The target is R00410, an uncharacterized helix-turn-helix transcriptional regulator from Rhizobium meliloti. The site is a mostly helical surface where several arginines surround a hydrophobic patch, with a short loop at one side.

Target sequence: MIENKKKPNPIDIHVGSRIRLRRTMLGMSQEKLGESLGITFQQIQKYEKGTNRVGASRLQNISQILNVPVSFFFEDAPGDGGGTGPGMAEASSSNYVVDFLSSSEGLQLNRAFVKISDPKVRRKLVDLVKALAAEAESE

The binder is a nanobody of 117 residues, and its starting sequence is: EVQLVESGGGLVQPGRSLTLSCAASGSITDDNVFGWYRQAPGKQRELVAAILRRLTEYADSVKGRFTISRDNAKNSIYLQMNSLRPEDTALYYCARPKDPDGSAFYWGQGTQVTVSS

Here is the predicted structure of the unmutated complex.
Amino acid sequence: MIENKKKPNPIDIHVGSRIRLRRTMLGMSQEKLGESLGITFQQIQKYEKGTNRVGASRLQNISQILNVPVSFFFEDAPGDGGGTGPGMAEASSSNYVVDFLSSSEGLQLNRAFVKISDPKVRRKLVDLVKALAAEAESE
Amino acid sequence: EVQLVESGGGLVQPGRSLTLSCAASGSITDDNVFGWYRQAPGKQRELVAAILRRLTEYADSVKGRFTISRDNAKNSIYLQMNSLRPEDTALYYCARPKDPDGSAFYWGQGTQVTVSS
């Protein structure tokens, strides 16, 4: 029962990989990112490998430095039910809704939806989407 | 030292497609980051697409039209370019970081893509 240390959470691996991808795209070294955060490049390496979890406030700072929304780090996260890492599944569901609302597809859908003025039609569309989503979840 | 050789460029009409290839020396693994960059005359080199494992990122100007992919068994990285526009005209480079910690890159020689009627 003392053996559960050092097993990386798949979400932490994913977030770390997204940080590495974006940092590399910007041509930014780990040392430069660490400087901007006031931490060592060794801590950046651990974040990027997923062996240290990035706290929420630190991730917000990273998003500002790398000039992406926080939702970027959760794009294409493994598995639809995939918040299987210990402890944080419910927090990440809130983030996914915000990500969709901020995405191009989410904005386009919402802009079209608000043009439908009849509340009965709006409700039927919502019900249809729920039914389709329920069918997808049944496998 | 890593060598990267691009191919597949050419002259195409607007709206058409091209596939660029980048052959890498030595074995590549999922832990290697690769990017496609482009440089139009008189402009700075800009990122087009990047890949790490299955994770991809695209410049906004190409999102939805271009797809980066990799085939580790063939030591190759690809850029599928659909719905090409004259603005996509550039010298396209494949790039890989020299090491995962730094900002220095290995670059290919580039392959020219020209989109005009």

All structures and effects on binding are computed with a model, not measured. Residues are numbered sequentially along each chain, without an antibody scheme, and every mutation is in the binder.

In the starting design, binder V33, L47, A50, L52, P97 and F105 cover the target helix from S17 to M25. Binder D31 and E57 form salt bridges with target R20 and R22, respectively, while CDR3 reaches across the target's G27–S29 loop to Q30.

The first variant carries T56Q/D101T, and the calculation rates it about level with the start. Binder position 56, in CDR2, hydrogen bonds to target R18 through its backbone, so glutamine can keep that bond. In CDR3, T101 keeps the backbone bond to target Q30 and gains one to R23, but gives up the Q45 hydrogen bond and the Q30 packing. Binder S103 also leaves the target loop. These changes may offset one another, and neither mutation is kept.

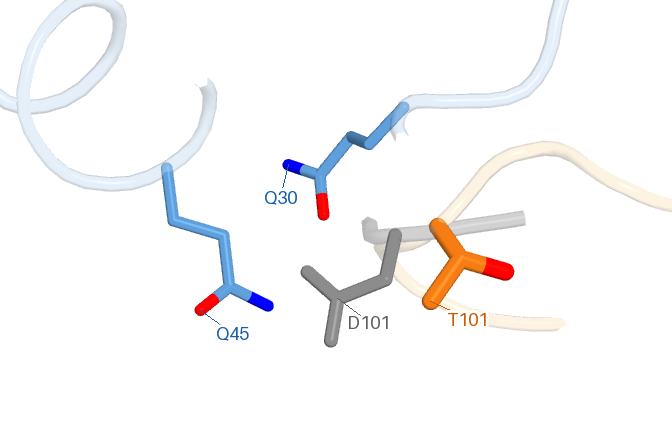
D101T beside target Q30 and Q45, with the old side chain in gray, the new one in orange and target residues in blue. Throughout, dashed lines are the polar contacts of just the one model drawn; the text counts only contacts that most of the models share.

The pair E57M/P100D is disfavored by the calculation. In CDR2, methionine spreads over target L21, R22, M25 and F72 but cannot replace the glutamate's salt bridge to R22. In CDR3, D100 gains a salt bridge to target R20, while its neighbor D101 loses its packing and backbone pairing with target Q30. The missing charge at position 57 is a plausible cause, although this variant cannot separate the two mutations.

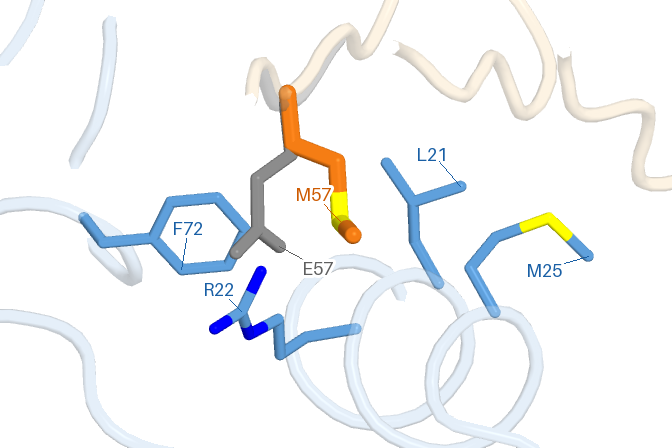
E57M among target L21, R22, M25 and F72, with the old binder laid onto the new pose.

P100E alone leaves the calculated result essentially unchanged. Glutamate retains the proline's backbone bond to target R23, adds another to Q30 and forms a salt bridge with K49. Meanwhile, binder D101 and S103 lose packing against the target loop and Q30. A new salt bridge need not bring a net gain when its neighbors rearrange, and the starting design stays.

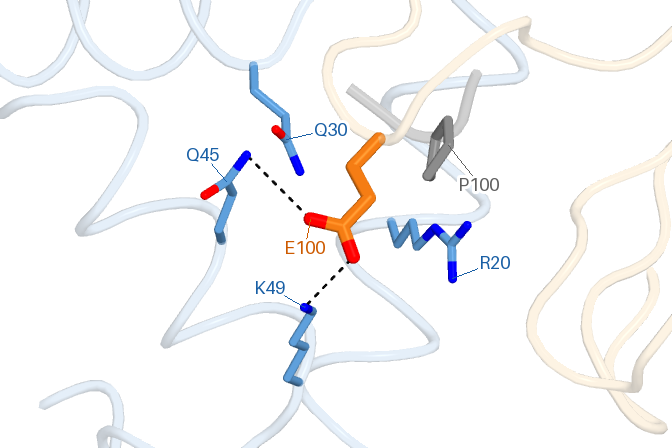
P100E with target R20, Q30, Q45 and K49.

The calculation disfavors D31Y/T56D. Tyrosine in CDR1 keeps the backbone bond to target R20 but forfeits the salt bridge. D56 likewise keeps its backbone bond to target R18, yet places a negative charge near target D76. Either electrostatic change could be costly, as could the loss of the hydrogen bond from binder R53 to target S17.

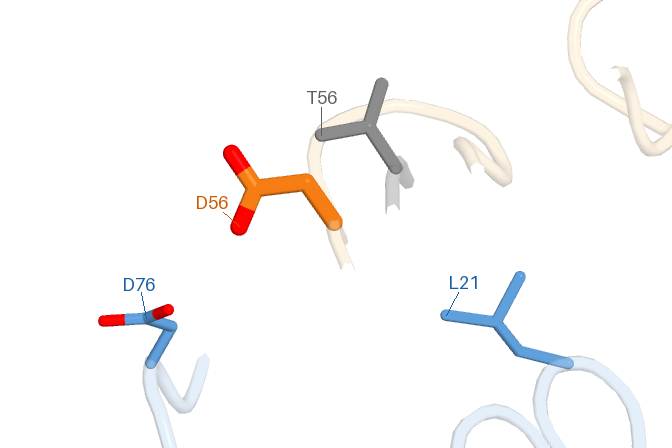
T56D near target L21 and D76.

Combining E57M/F105Y gives a variant that is disfavored by the calculation. M57 again exchanges the salt bridge to target R22 for broader packing. In CDR3, F105 rests against target T24, whereas tyrosine hydrogen bonds to that residue's backbone and leans on M25. Both variants containing E57M fare poorly, which casts suspicion on the shared mutation without isolating it.

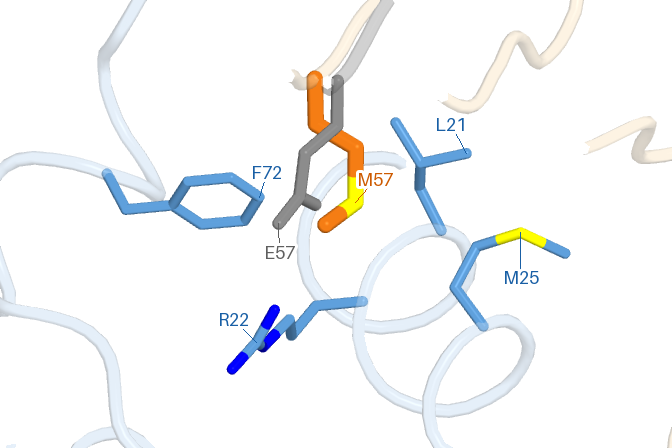
E57M against target L21, R22, M25 and F72.

The single mutation L52N is disfavored. The CDR2 leucine lies against target S17, R20 and L21, in the middle of the site. The variant cannot be placed reliably on the target, so its new contacts are unknown. A reasonable inference is that a polar amide is a poor substitute for leucine's nonpolar surface here.

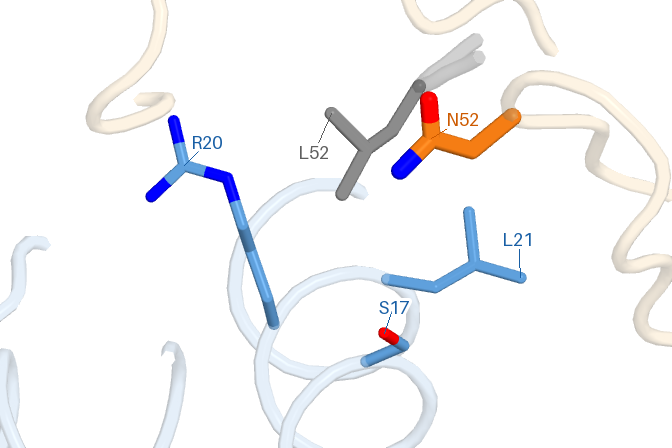
L52N with target S17, R20 and L21.

With D31E/S103W, the design is disfavored by the calculation. E31 preserves both the salt bridge and the backbone bond to target R20. The small CDR3 serine fits along target G27, M28 and S29, but tryptophan meets only G27, and binder D101 loses its backbone pairing with target Q30. The contacts suggest too much bulk at position 103, though a cost from the longer acid cannot be excluded.

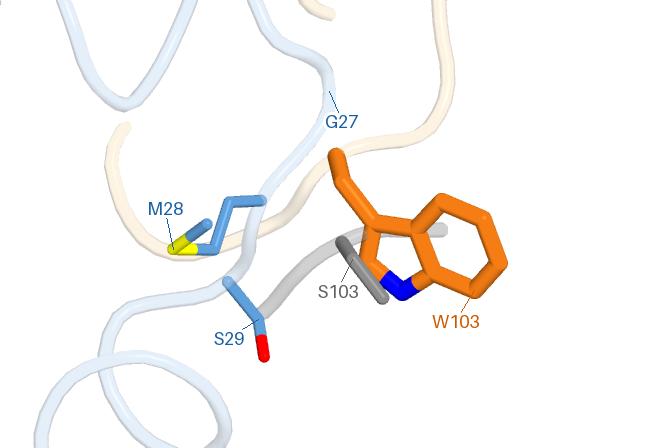
S103W beside target G27, M28 and S29.

The variant D31K/G102N is disfavored. Lysine removes the salt bridge to target R20 and brings positive charge to an already basic surface. Binder position 102 only grazes the target as either glycine or asparagine. As with D31Y/T56D, binder R53 loses its bond to target S17. Charge reversal is the more visible explanation, but replacing glycine may also restrict the shape of CDR3.

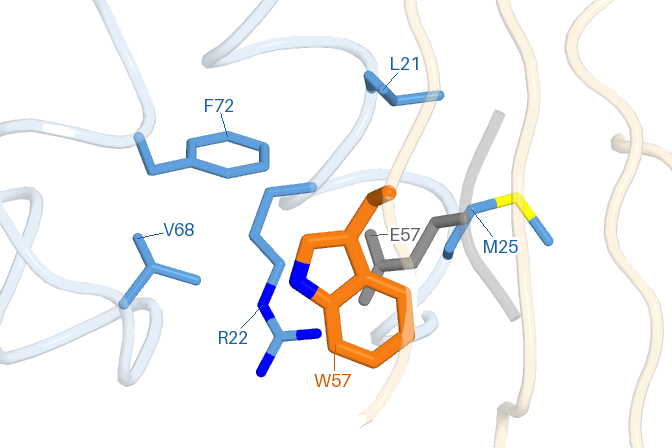
D31K and target R20.

V33I, in CDR1, is favored by the calculation. Valine packs only against target T24, whereas isoleucine, one carbon larger, reaches R20, L21, T24 and M25. It appears to fill spare room along the helix while keeping valine's branched, hydrophobic character. Because the mutation is made alone, the gain can be assigned to it. This becomes the best design so far, and I33 is carried forward.

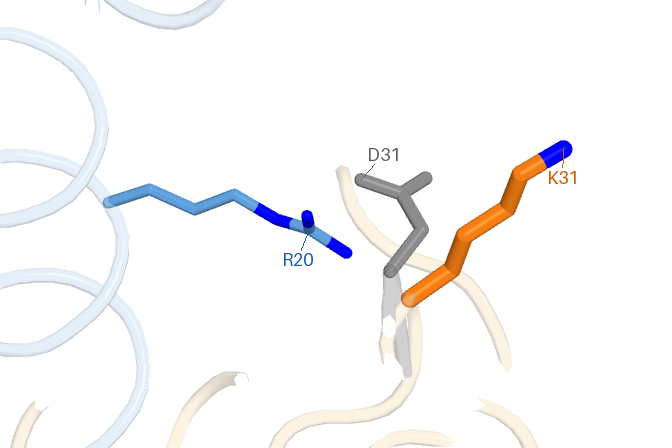
D31K and target R20.



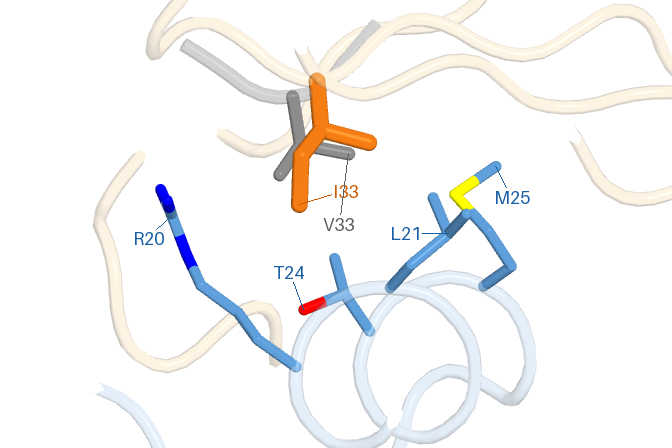
V33I with target R20, L21, T24 and M25.

On this background, the calculation disfavors E57I. Isoleucine contacts target L21, R22, M25 and F72, but the R22 salt bridge is gone, as is the one between binder D31 and target R20. Binder L55 also slips off target R18. This single mutation suggests that extra hydrophobic contact at position 57 does not repay the loss of glutamate.

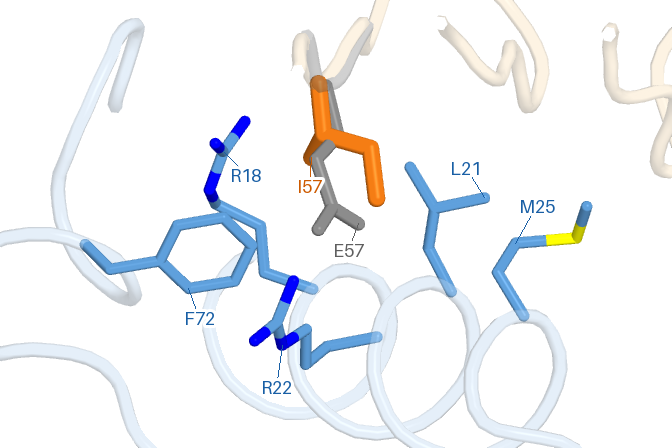
E57I among target R18, L21, R22, M25 and F72.

E57I/D101Y is disfavored relative to the best design so far. In that design, D101 simply packs against target Q30, and tyrosine keeps this contact while adding a bond between the two backbones. I57 touches target L21, M25 and F72 but loses R22, and binder L55 and T56 both release target R18. Since E57I is unfavorable alone, the result says little about the tyrosine.

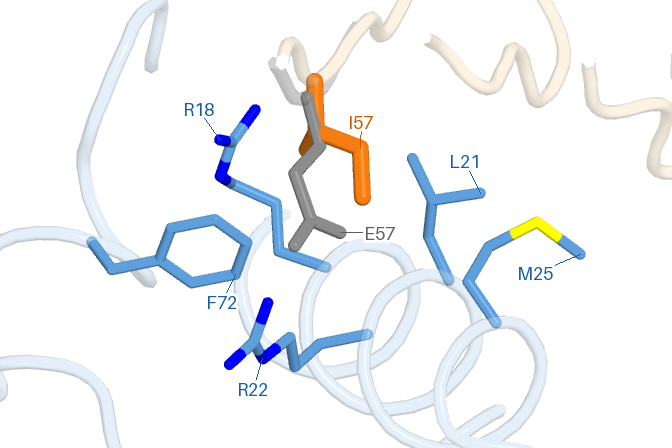
E57I, from the variant E57I/D101Y, with target R18, L21, R22, M25 and F72.

For L55A/P100D, the calculation shows no clear preference. Shortening the CDR2 leucine removes its contact with target S17 and keeps that with R18, while D100 forms salt bridges to target R20 and K49. The whole binder shifts, bringing its R53 against target I13 and breaking the bond from its Y37 to the backbone of target M25. Gains and losses may cancel, and the pair is not carried forward.

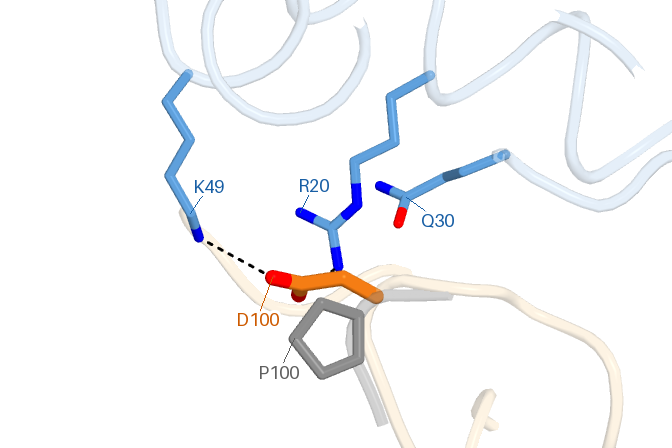
P100D with target R20, Q30 and K49, the old binder superimposed on the new pose.

The pair P100D/D101Y is favored by the calculation. D100 keeps the backbone bond to target R23 and adds a salt bridge to R20, while Y101 keeps the packing on target Q30 and adds backbone pairing with it. An added acid suits this arginine-rich surface, and here binder L55 and E57 remain intact, which may explain the contrast with earlier combinations. Neither mutation is tested alone, so the credit belongs to the pair. Both join I33 in the best design so far.

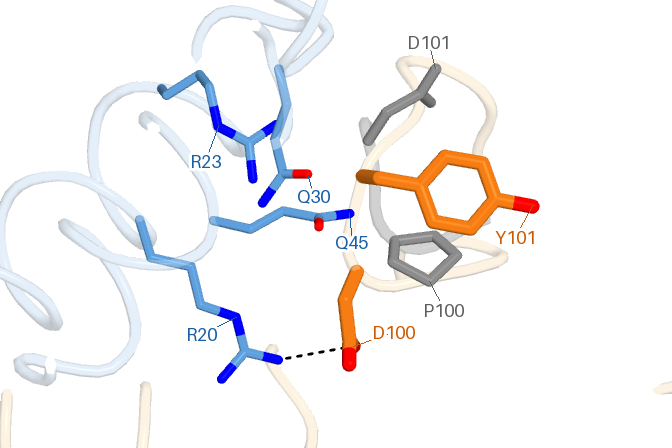
P100D and D101Y with target R20, R23, Q30 and Q45.

Adding E57Q/G102D yields a variant that the calculation strongly disfavors. Glutamine resembles glutamate in shape and still touches target F72, but lacks the charge for the R22 salt bridge. D102 makes little contact itself, yet CDR3 rearranges around it: D100 gains a salt bridge to target R23 and takes over the Q30 backbone pairing, while Y101 loses target Q30 and F105 loses target T24. Both the neutralized acid and the disturbed loop may contribute.

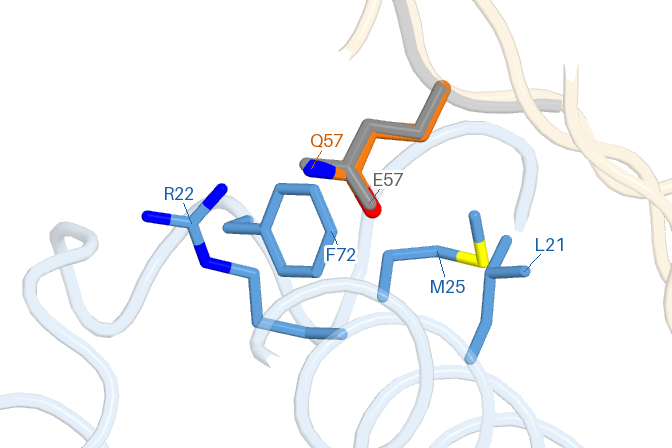
E57Q near target L21, R22, M25 and F72, with the old binder laid onto the new pose.

E57I, now made alongside I33, D100 and Y101, is disfavored by the calculation. Isoleucine lies against target L21, M25 and F72 without engaging R22. Binder D31 loses its salt bridge to target R20, and binder L55 and T56 lose their hold on target R18. The glutamate therefore seems to help position the binder beyond its own contacts.

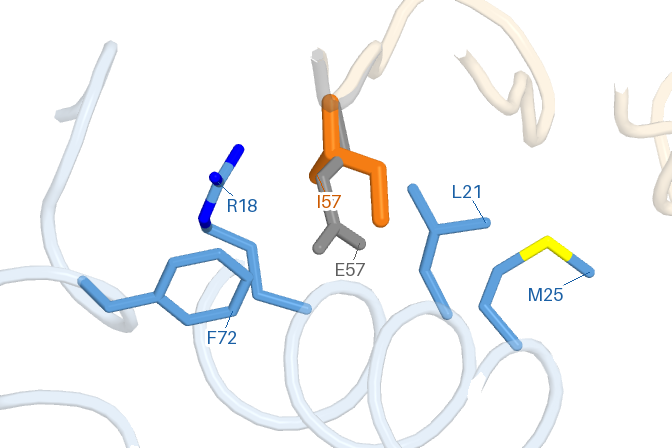
E57I with target R18, L21, M25 and F72, the old binder superimposed on the new pose.

The best design overall is V33I/P100D/D101Y. The calculation strongly favors it over the start, and its interface is predicted with moderate confidence.

Final sequence: EVQLVESGGGLVQPGRSLTLSCAASGSITDDNIFGWYRQAPGKQRELVAAILRRLTEYADSVKGRFTISRDNAKNSIYLQMNSLRPEDTALYYCARPKDDYGSAFYWGQGTQVTVSS

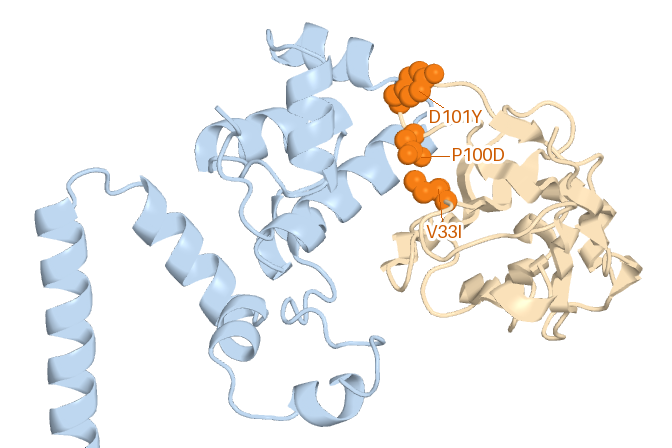
The final complex, with the target in pale blue, the binder in pale orange and the side chains changed from the start as orange spheres.

Against this target, the predictions favor a hydrophobic center flanked by acids. Binder I33 and L52 supply aliphatic packing along the helix bearing target L21, T24 and M25, supported by binder Y37, L47, A50, P97 and F105. Binder E57 pairs with target R22, and binder D31 and D100 with target R20. The case for E57 is the firmest, since every variant replacing it is disfavored. In CDR3, the predictions favor D100 together with Y101, whose backbone pairs with target Q30, and more tentatively the small G102 and S103. They argue against trading the charge at binder position 57 for hydrophobic contact or putting a polar amide at 52. On the weaker evidence of paired mutations, they also discourage removing the acid at 31, adding one at 56 near target D76, or crowding the target loop with a bulky side chain at 103.